# Nanobody mutations around an exposed histidine on a bacterial PTS EIIA type-4 domain

The most distinctive residue of this site is a histidine on a helix, with a glutamate, a leucine and a lysine close by on the same face. It belongs to the target, a bacterial PTS EIIA type-4 domain-containing protein, and the binder is a nanobody. Structures and outcomes alike are computed, not measured: the effects described here are likely, but no experiment has verified them.

Target: MNLLNVVCKEKQSKKNLVIVNWTINKRGELDLIGVIIVGHGNIASELMSISQTILGSQEYFRMANVKTGEGEHAIYSKLSELLDEMKIEDVMILSDIFGGSISNSCLYFAKHKGHIAVVTGVNLPMVLKVLSYRNKVSLNELVHLACKGGKDGIIDACGLLNEEK

Starting nanobody: QVQLQESGGGLVQAGSSLRLACAATGSTSGIYSMGWYRQAPGKQRGMVAIIFSDGDISYADSVKGRFTISRDNAKNTVYLQMNSLKPEDTATYYCHALQDSPGSYLADGDVYWGQGTQVTVSS

Backbone model:
């Protein structure tokens, strides 16, 4: 796949989507779901940067980078600040791995606020799927789509070519 | 183009049951999920029940244990069995279908809505 062709096509679709969104909002489109990417090192900032290069600028979209050695309290404080800043009811948090301090801090919010979902194992296909559908589906549906998008984006490409032979 | 045709709404007493049906016709290949949303006057449209192509099911908390979604693949039809109906279940119920292309990471999936069917539950 040629990334430049994909980026150009998405910018044209984004322009058309803006026109369609204006009309769709008059037809009762679902409210937008906020998105936070959180991960170790620069994973969150780089996924945010690349996804916006592909899809254009995104509202209600935040990130947190977590440095090595930061504990759950520091991560919790970052997430709390981002959630307060965004001021949106439904939020999906995309985190890097399951079972670590980041995951535990995210699940604490999900347990105590009924409008927050957490999906782990973030990758670029997952982020693109979430950003593209978050104004079209419920939070529960978006969780399912995030998981599917992330998994579908992981392909044994050489294995696929051998099966087509 | 996918067309959704709803049926089964009506006026019932609290504690009663109703069964909604939604039939999908047209270009139905690639339907990823089907299900039901509802909207009461002055409220936002909210998810009620969704069945995914892999058989996974999601319910709103307010209907768990009372509502059951099911699918007849031969008829491209989903059903919502609504038991123990309450006045707060009163709403317009909309069929919803999501069509998603395999392997696409771009915003090309289509969402379809039915015309809505009224469910009114009197006390």
């Amino acid at each position: 796949m040629n990334l430049l062709n994909v980026v150009c096509k998405e910018k044209q679709s984004k322009k058309n989507l803006v026109i369609v969104n204006w009309t769709i909002n008059k037809r009762g489109e679902l409210d937008l779901i906020g998105v936070i990417i959180v991960g170790h090192g620069n994973i969150a900032s780089e996924l945010m940067s690349i996804s916006q290069t592909i899809l254009g600028s995104q509202e209600y979209f935040r990130m947190a980078n977590v440095k090595t050695g930061e504990g759950e309290h520091a991560i919790y404080s970052k997430l709390s600040e981002l959630l307060d800043e965004m001021k949106i009811e439904d939020v999906m948090i995309l985190s890097d791995i399951f079972g670590g301090s980041i995951s535990n801090s995210c699940l604490y919010f999900a347990k105590h606020k009924g409008h927050i979902a957490v999906v782990t194992g973030v990758n670029l296909p997952m982020v693109l799927k979430v950003l593209s559908y978050r104004n079209k589906v419920s939070l529960n549906e978006l969780v399912h789509l995030a998981c599917k998008g992330g998994k579908d984006g992981i392909i044994d490409a050489c294995g696929l070519l051998n099966e087509e032979k | 183009q996918v067309q959704l045709q709803e049926s089964g709404g009506g006026l019932v007493q609290a504690g009663s049951s109703l069964r909604l049906a939604c039939a999908a016709t047209g270009s139905t290949s690639g339907i990823y999920s089907m299900g039901w949303y509802r909207q009461a006057p002055g409220k936002q449209r909210g998810m009620v029940a969704i069945i995914f192509s892999d058989g996974d099911i999601s319910y709103a908390d307010s209907v768990k244990g009372r509502f059951t979604i099911s699918r007849d693949n031969a008829k491209n039809t989903v059903y919502l069995q609504m038991n123990s109906l309450k006045p707060e279940d009163t709403a317009t119920y909309y069929c919803h279908a999501l069509q998603d292309s395999p392997g696409s990471y771009l915003a090309d999936g289509d969402v379809y809505w039915g015309q809505g069917t009224q469910v009114t539950v009197s006390s």

Numbering is sequential along each chain, not an antibody scheme. The histidine is H144; its neighbours are E141, L145 and K148. K129 and Y133 lie on another helical stretch, and loops around L30 and S138 complete the site. In the starting design, the binder's Y32, F52 and D56 meet H144, its CDR3 runs along K129 and Y133, and its framework residue Y37 reaches L30, S138 and E141. This design is the first current lead.

## H96→Y, D100→S, Y105→W and L106→V

All four mutations fall in CDR3. In the lead, D100 forms a salt bridge with the target's K129 and a hydrogen bond to Y133. Y105 packs on P125 and G153, and its side chain hydrogen-bonds to the backbone of D152. H96 and L106 make only marginal contacts, with K136 and E141 and with S132.

This variant is predicted to bind worse, so the lead stays. The model finds no reliable placement for it, leaving no new contacts to read. Losing the negative charge opposite K129 may contribute, but the four mutations cannot be separated.

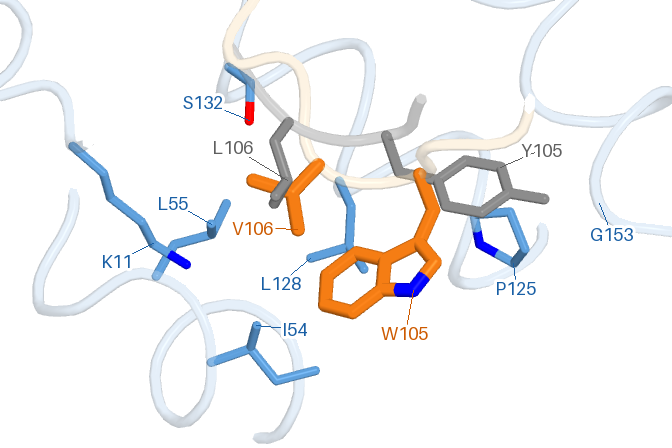
Close-up of Y105→W and L106→V, with the old side chains in gray, the new ones in orange and target residues K11, I54, L55, P125, L128, S132 and G153 in blue. Only one of the repeated predictions is pictured each time, with dashes for its possible hydrogen bonds; the text follows the consensus of the predictions, so the two can differ.

## L98→E

L98, in CDR3, packs on the target's Y133 and L145. Here it alone changes, to glutamate.

Predicted affinity decreases sharply, and the lead is kept. No trustworthy binding pose emerges. The likely reason is that a charged side chain is a poor replacement for a greasy one packed against a leucine and a tyrosine ring.

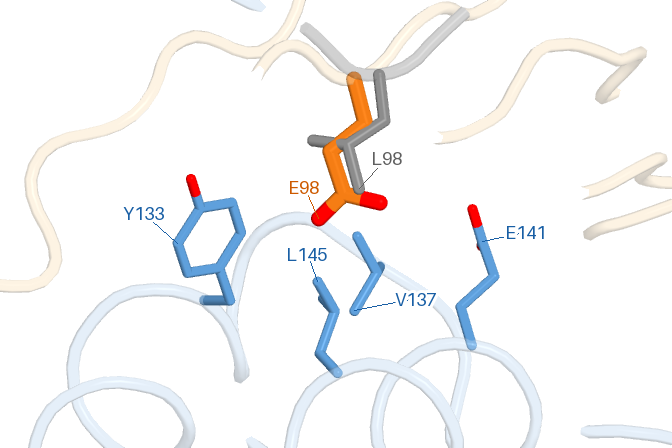
Close-up of L98→E with target residues Y133, V137, E141 and L145.

## S33→R, D56→N, Y105→Q and A107→R

D56, in CDR2, hydrogen-bonds to H144 and packs on it. Y105 makes the P125, G153 and D152 contacts already described. S33 in CDR1 lies at the edge of E141, and A107 in CDR3 just reaches S132.

The variant is predicted to bind far worse and is dropped. Its placement is again unresolved. Glutamine lacks the aromatic ring that Y105 packs on the target, which may be part of the loss, though any of the four could matter.

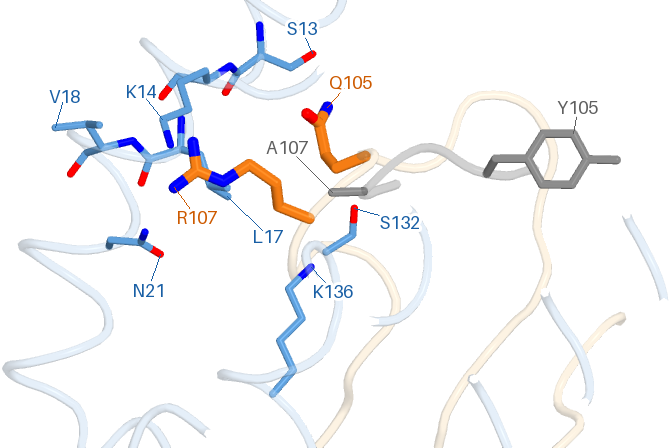
Close-up of Y105→Q and A107→R, the variant laid onto the earlier design's pose, with target residues S13, K14, L17, V18, N21, S132 and K136.

## Y32→E, F52→L, S104→A and L106→I

Y32 hydrogen-bonds to H144 and packs on H144, L145 and K148, while F52 packs on E141 and H144. S104 offers a backbone hydrogen bond to K129, and L106 grazes S132.

Predicted affinity hardly moves, and the current lead remains. E32 keeps a hydrogen bond to H144 and packs on K148, L52 keeps only H144, A104 preserves the backbone bond, and I106 lightly meets I54. The pose shifts: D56 loses H144 and M47 loses N140, while S33 gains packing on E141, R45 on G28 and L98 on V137. These gains and losses may roughly cancel.

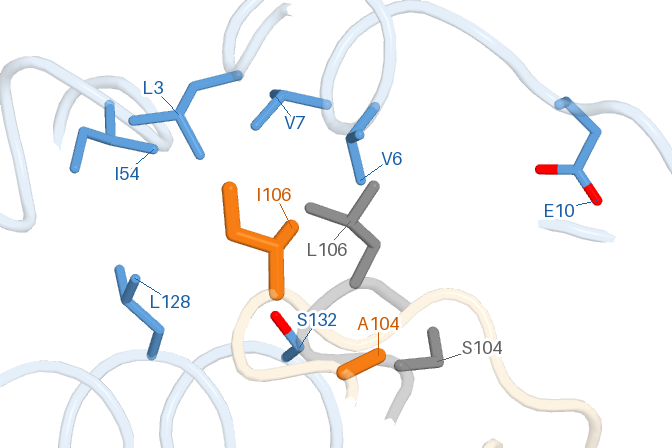
Close-up of L106→I and S104→A with target residues L3, V6, V7, E10, I54, L128 and S132.

## A107→P

A107 has only slight contact with the target's S132. Proline replaces it, with nothing else changed.

The predicted strength of binding is essentially unchanged, so the lead is not replaced. P107 packs on K129, S132 and Y133, yet this added contact brings no clear predicted benefit. The contacts alone don't explain why.

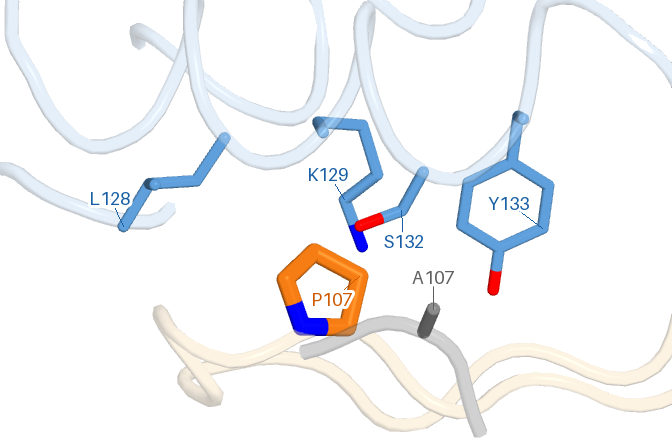
Close-up of A107→P with target residues L128, K129, S132 and Y133.

## F52→M, L98→F, D100→Y and A107→P

This set combines the proline at 107 with three further mutations. F52 packs on E141 and H144, L98 on Y133 and L145, and D100 holds its salt bridge with K129 and hydrogen bond to Y133.

Binding is predicted to be worse; the lead survives. The model cannot settle the complex. Since A107→P alone is close to neutral, the trouble more likely involves the other three, perhaps including the lost charge at D100, but none can be singled out.

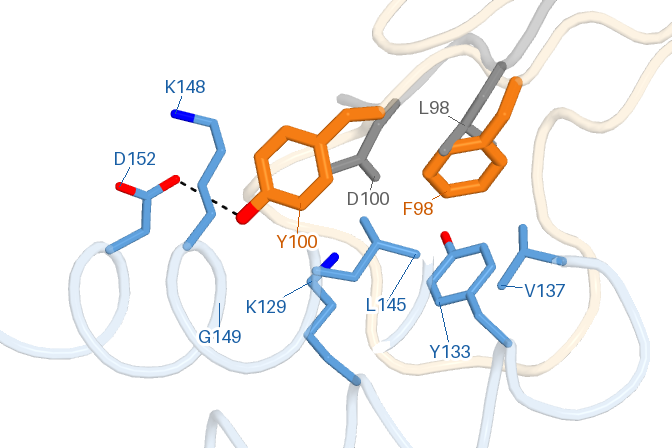
Close-up of D100→Y and L98→F with target residues K129, Y133, V137, L145, K148, G149 and D152.

## Y32→F, I50→V, F52→Y and L106→I

Y32 contacts H144, L145 and K148, including its hydrogen bond to H144. I50 packs on E141, F52 on E141 and H144, and L106 barely meets S132.

Predicted affinity increases, and all four mutations carry forward into a new current lead. F32 keeps the packing but not the hydrogen bond, and V50 still packs on E141. Y52 retains its packing and adds hydrogen bonds to H144 and to the backbone of E141. I106 now packs on L55, and S58, L98 and A107 gain packing on N140, V137 and Y133. The added polarity of Y52 is a plausible contributor, though not an isolated one.

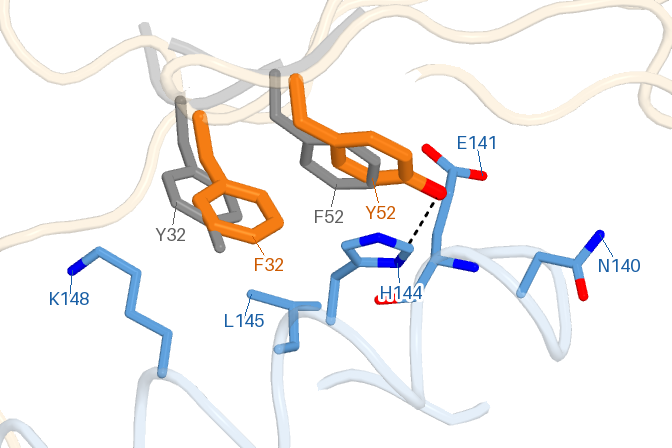
Close-up of Y32→F and F52→Y with target residues N140, E141, H144, L145 and K148.

## A107→Y

In the current lead, A107 packs on S132 and Y133. Tyrosine takes its place.

There is little predicted change, and the lead stands. Y107 packs on L128 instead, while S104 loses its backbone hydrogen bond to K129 and Y105 its packing on P125. The larger ring probably buys its new contact at the expense of its neighbours'.

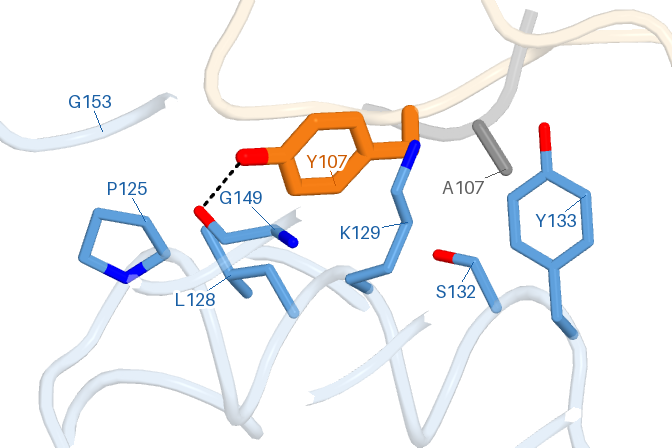
Close-up of A107→Y with target residues P125, L128, K129, S132, Y133, G149 and G153.

## S33→Y, V50→I and G109→R

S33 now hydrogen-bonds to E141, V50 packs on the same residue, and G109 sits at the margin of Y133 and K136.

The variant is predicted to bind worse and is not adopted. Y33 keeps the hydrogen bond and adds packing on E141, I50 still packs there, and R109 finds no lasting partner. S58 gains a hydrogen bond to N140, but M47 loses S138, and Y52 loses both its packing on E141 and its bond to that residue's backbone. Bulk added near E141 may have displaced Y52, though the mutations are not separated.

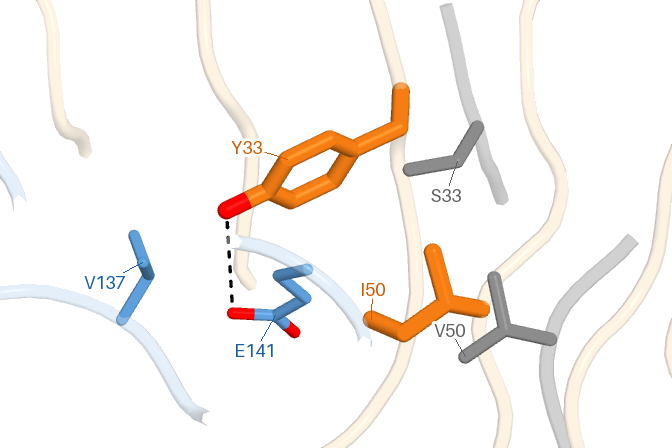
Close-up of S33→Y and V50→I with target residues V137 and E141.

## V50→R, Y52→F, L98→H and S104→F

V50 packs on E141; Y52 packs on E141 and H144 and hydrogen-bonds to H144 and to the backbone of E141. L98 packs on Y133, V137 and L145, and S104 supplies its backbone bond to K129.

Predicted affinity drops heavily, leaving the lead in place. No dependable pose is found. One possible factor is the more polar histidine at 98, where leucine packs on apolar neighbours, but the blame cannot be divided.

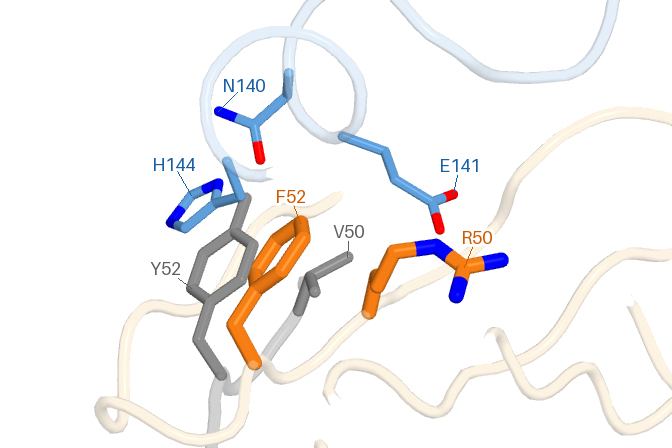
Close-up of Y52→F and V50→R with target residues N140, E141 and H144.

## Y52→H

This variant changes only Y52, with the packing and hydrogen bonds just described.

It is predicted to bind worse, so Y52 stays in the lead. H52 still packs on E141 and H144 but makes neither hydrogen bond. F32 also loses H144 and K148, and M47 loses S138. The missing hydrogen bonds are a likely part of the cost.

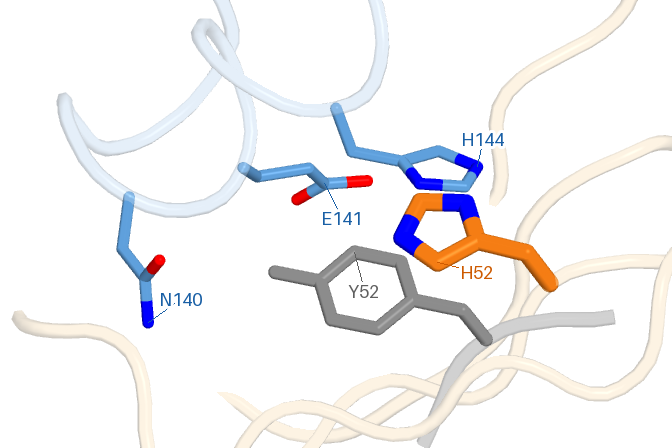
Close-up of Y52→H with target residues N140, E141 and H144.

## S104→R

S104 touches the target through its backbone, hydrogen-bonding to K129. Arginine is substituted here alone.

This variant is predicted to bind better and becomes the current lead. R104 keeps the backbone bond, and its side chain shows no target contact of its own. R45 gains packing on L30 and A107 on K136, while L98 gives up V137. These modest shifts don't clearly explain the improvement.

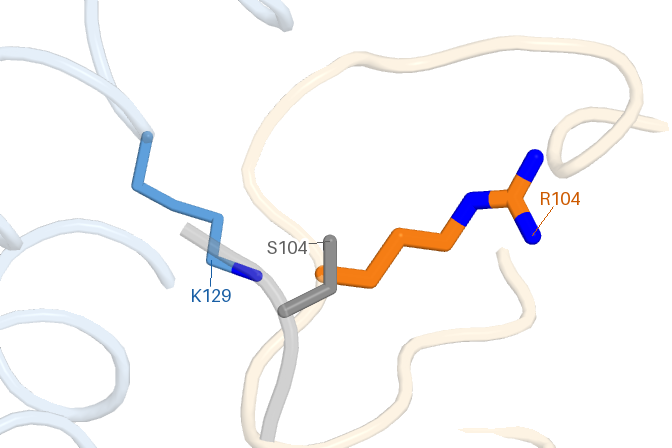
Close-up of S104→R with target residue K129.

## A107→E

A107 now packs on S132, Y133 and K136. Glutamate replaces it, with no other mutation.

Predicted affinity decreases, and alanine is retained. E107 has only faint contact with S132. A longer, charged side chain probably cannot reproduce alanine's close packing.

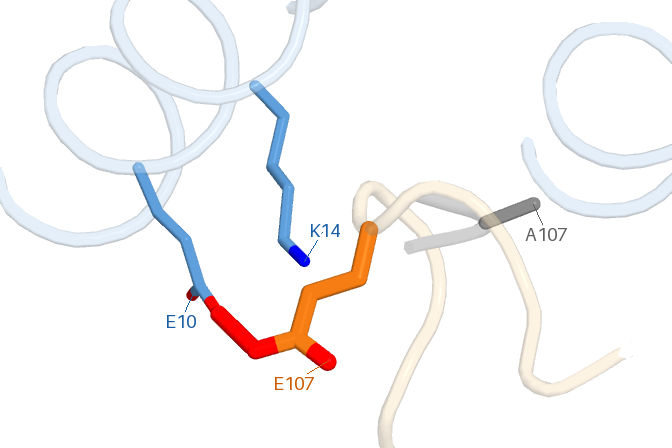
Close-up of A107→E, the old binder laid onto the new pose, with target residues E10 and K14.

## F32→P, S33→H and P102→N

F32 packs on H144, L145 and K148, S33 hydrogen-bonds to E141, and P102 in CDR3 packs on D152.

Much weaker binding is predicted, and the lead is unchanged. P32 and N102 hold no stable target contact, while H33 packs on L145. The pose shifts: G109 gains a backbone hydrogen bond to K136, but R45 loses L30 and Y52 loses both hydrogen bonds. Removing the aromatic ring at 32 may be important, although the three mutations come together.

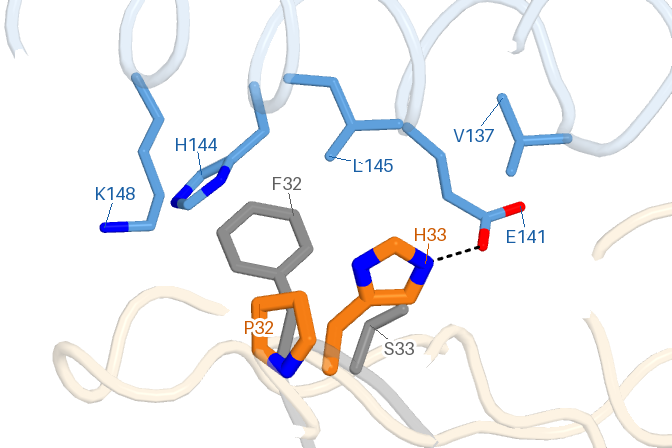
Close-up of F32→P and S33→H with target residues V137, E141, H144, L145 and K148.

## L98→V, R104→K and G109→D

L98 packs on Y133 and L145, R104 offers its backbone to K129, and G109 has no steady target contact.

Predicted affinity increases, and all three mutations enter the lead. V98 keeps Y133 but not L145, K104 preserves the backbone bond, and D109 still has no lasting contact. Y105 gains a backbone-to-backbone hydrogen bond with K129 in exchange for its backbone bond to S132, A107 gains a backbone bond to S132, and W113 packs on G28. D100 no longer packs on L145. The new backbone bonds may help, but no single mutation earns the credit.

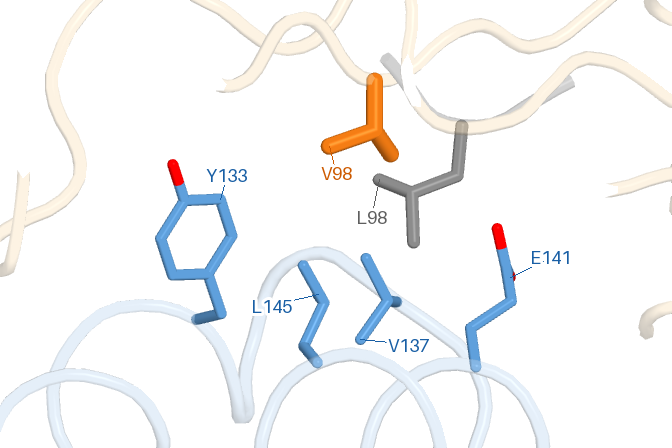
Close-up of L98→V with target residues Y133, V137, E141 and L145.

## The final design

This last lead is the overall best, predicted to bind far better than the starting design, with moderate confidence in its modelled interface.

Final nanobody: QVQLQESGGGLVQAGSSLRLACAATGSTSGIFSMGWYRQAPGKQRGMVAVIYSDGDISYADSVKGRFTISRDNAKNTVYLQMNSLKPEDTATYYCHAVQDSPGKYIADDDVYWGQGTQVTVSS

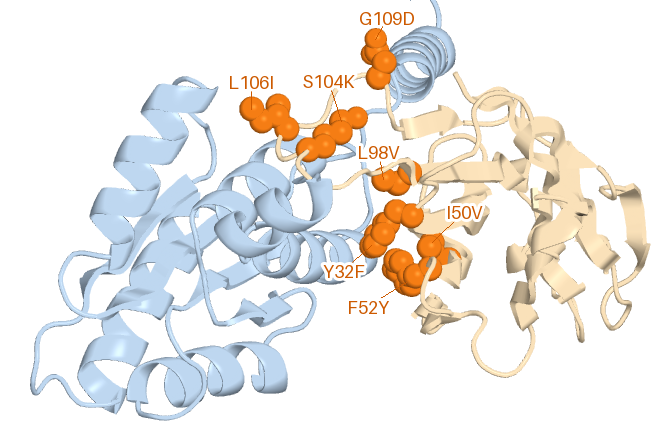
The whole final complex, with the target in pale blue, the binder in pale orange and the side chains that differ from the start as orange spheres.

## What this target wants from a binder

Around H144, the predictions favor an aromatic residue at binder position 32 and a tyrosine at 52. F32 covers H144, L145 and K148; glutamate at 32 is tolerated in one combination, while proline appears only in a much poorer one. Y52 combines packing with hydrogen bonds, and histidine alone is a predicted step down. A small aliphatic residue at 50 suits E141, with valine in the best design.

Along K129 and Y133, position 98 favors an aliphatic side chain. Glutamate there is clearly unfavorable in the model; phenylalanine and histidine appear only in poorer combinations. An acid at 100 pairs with K129, and in the final model with K148 too; both variants lacking it are predicted to be worse, though never by that mutation alone. Position 104 favors arginine over serine, and lysine also serves in the best design, with the backbone bond to K129 kept. Y105 is best left aromatic, though tryptophan in its place appears only in a poorer combination. At 107, alanine, proline and tyrosine are nearly equivalent, but glutamate is to be avoided.

Framework residues Y37, Q44 and R45 meet L30, D31 and S138 between them. They are never mutated here, so keeping them is prudent rather than proven.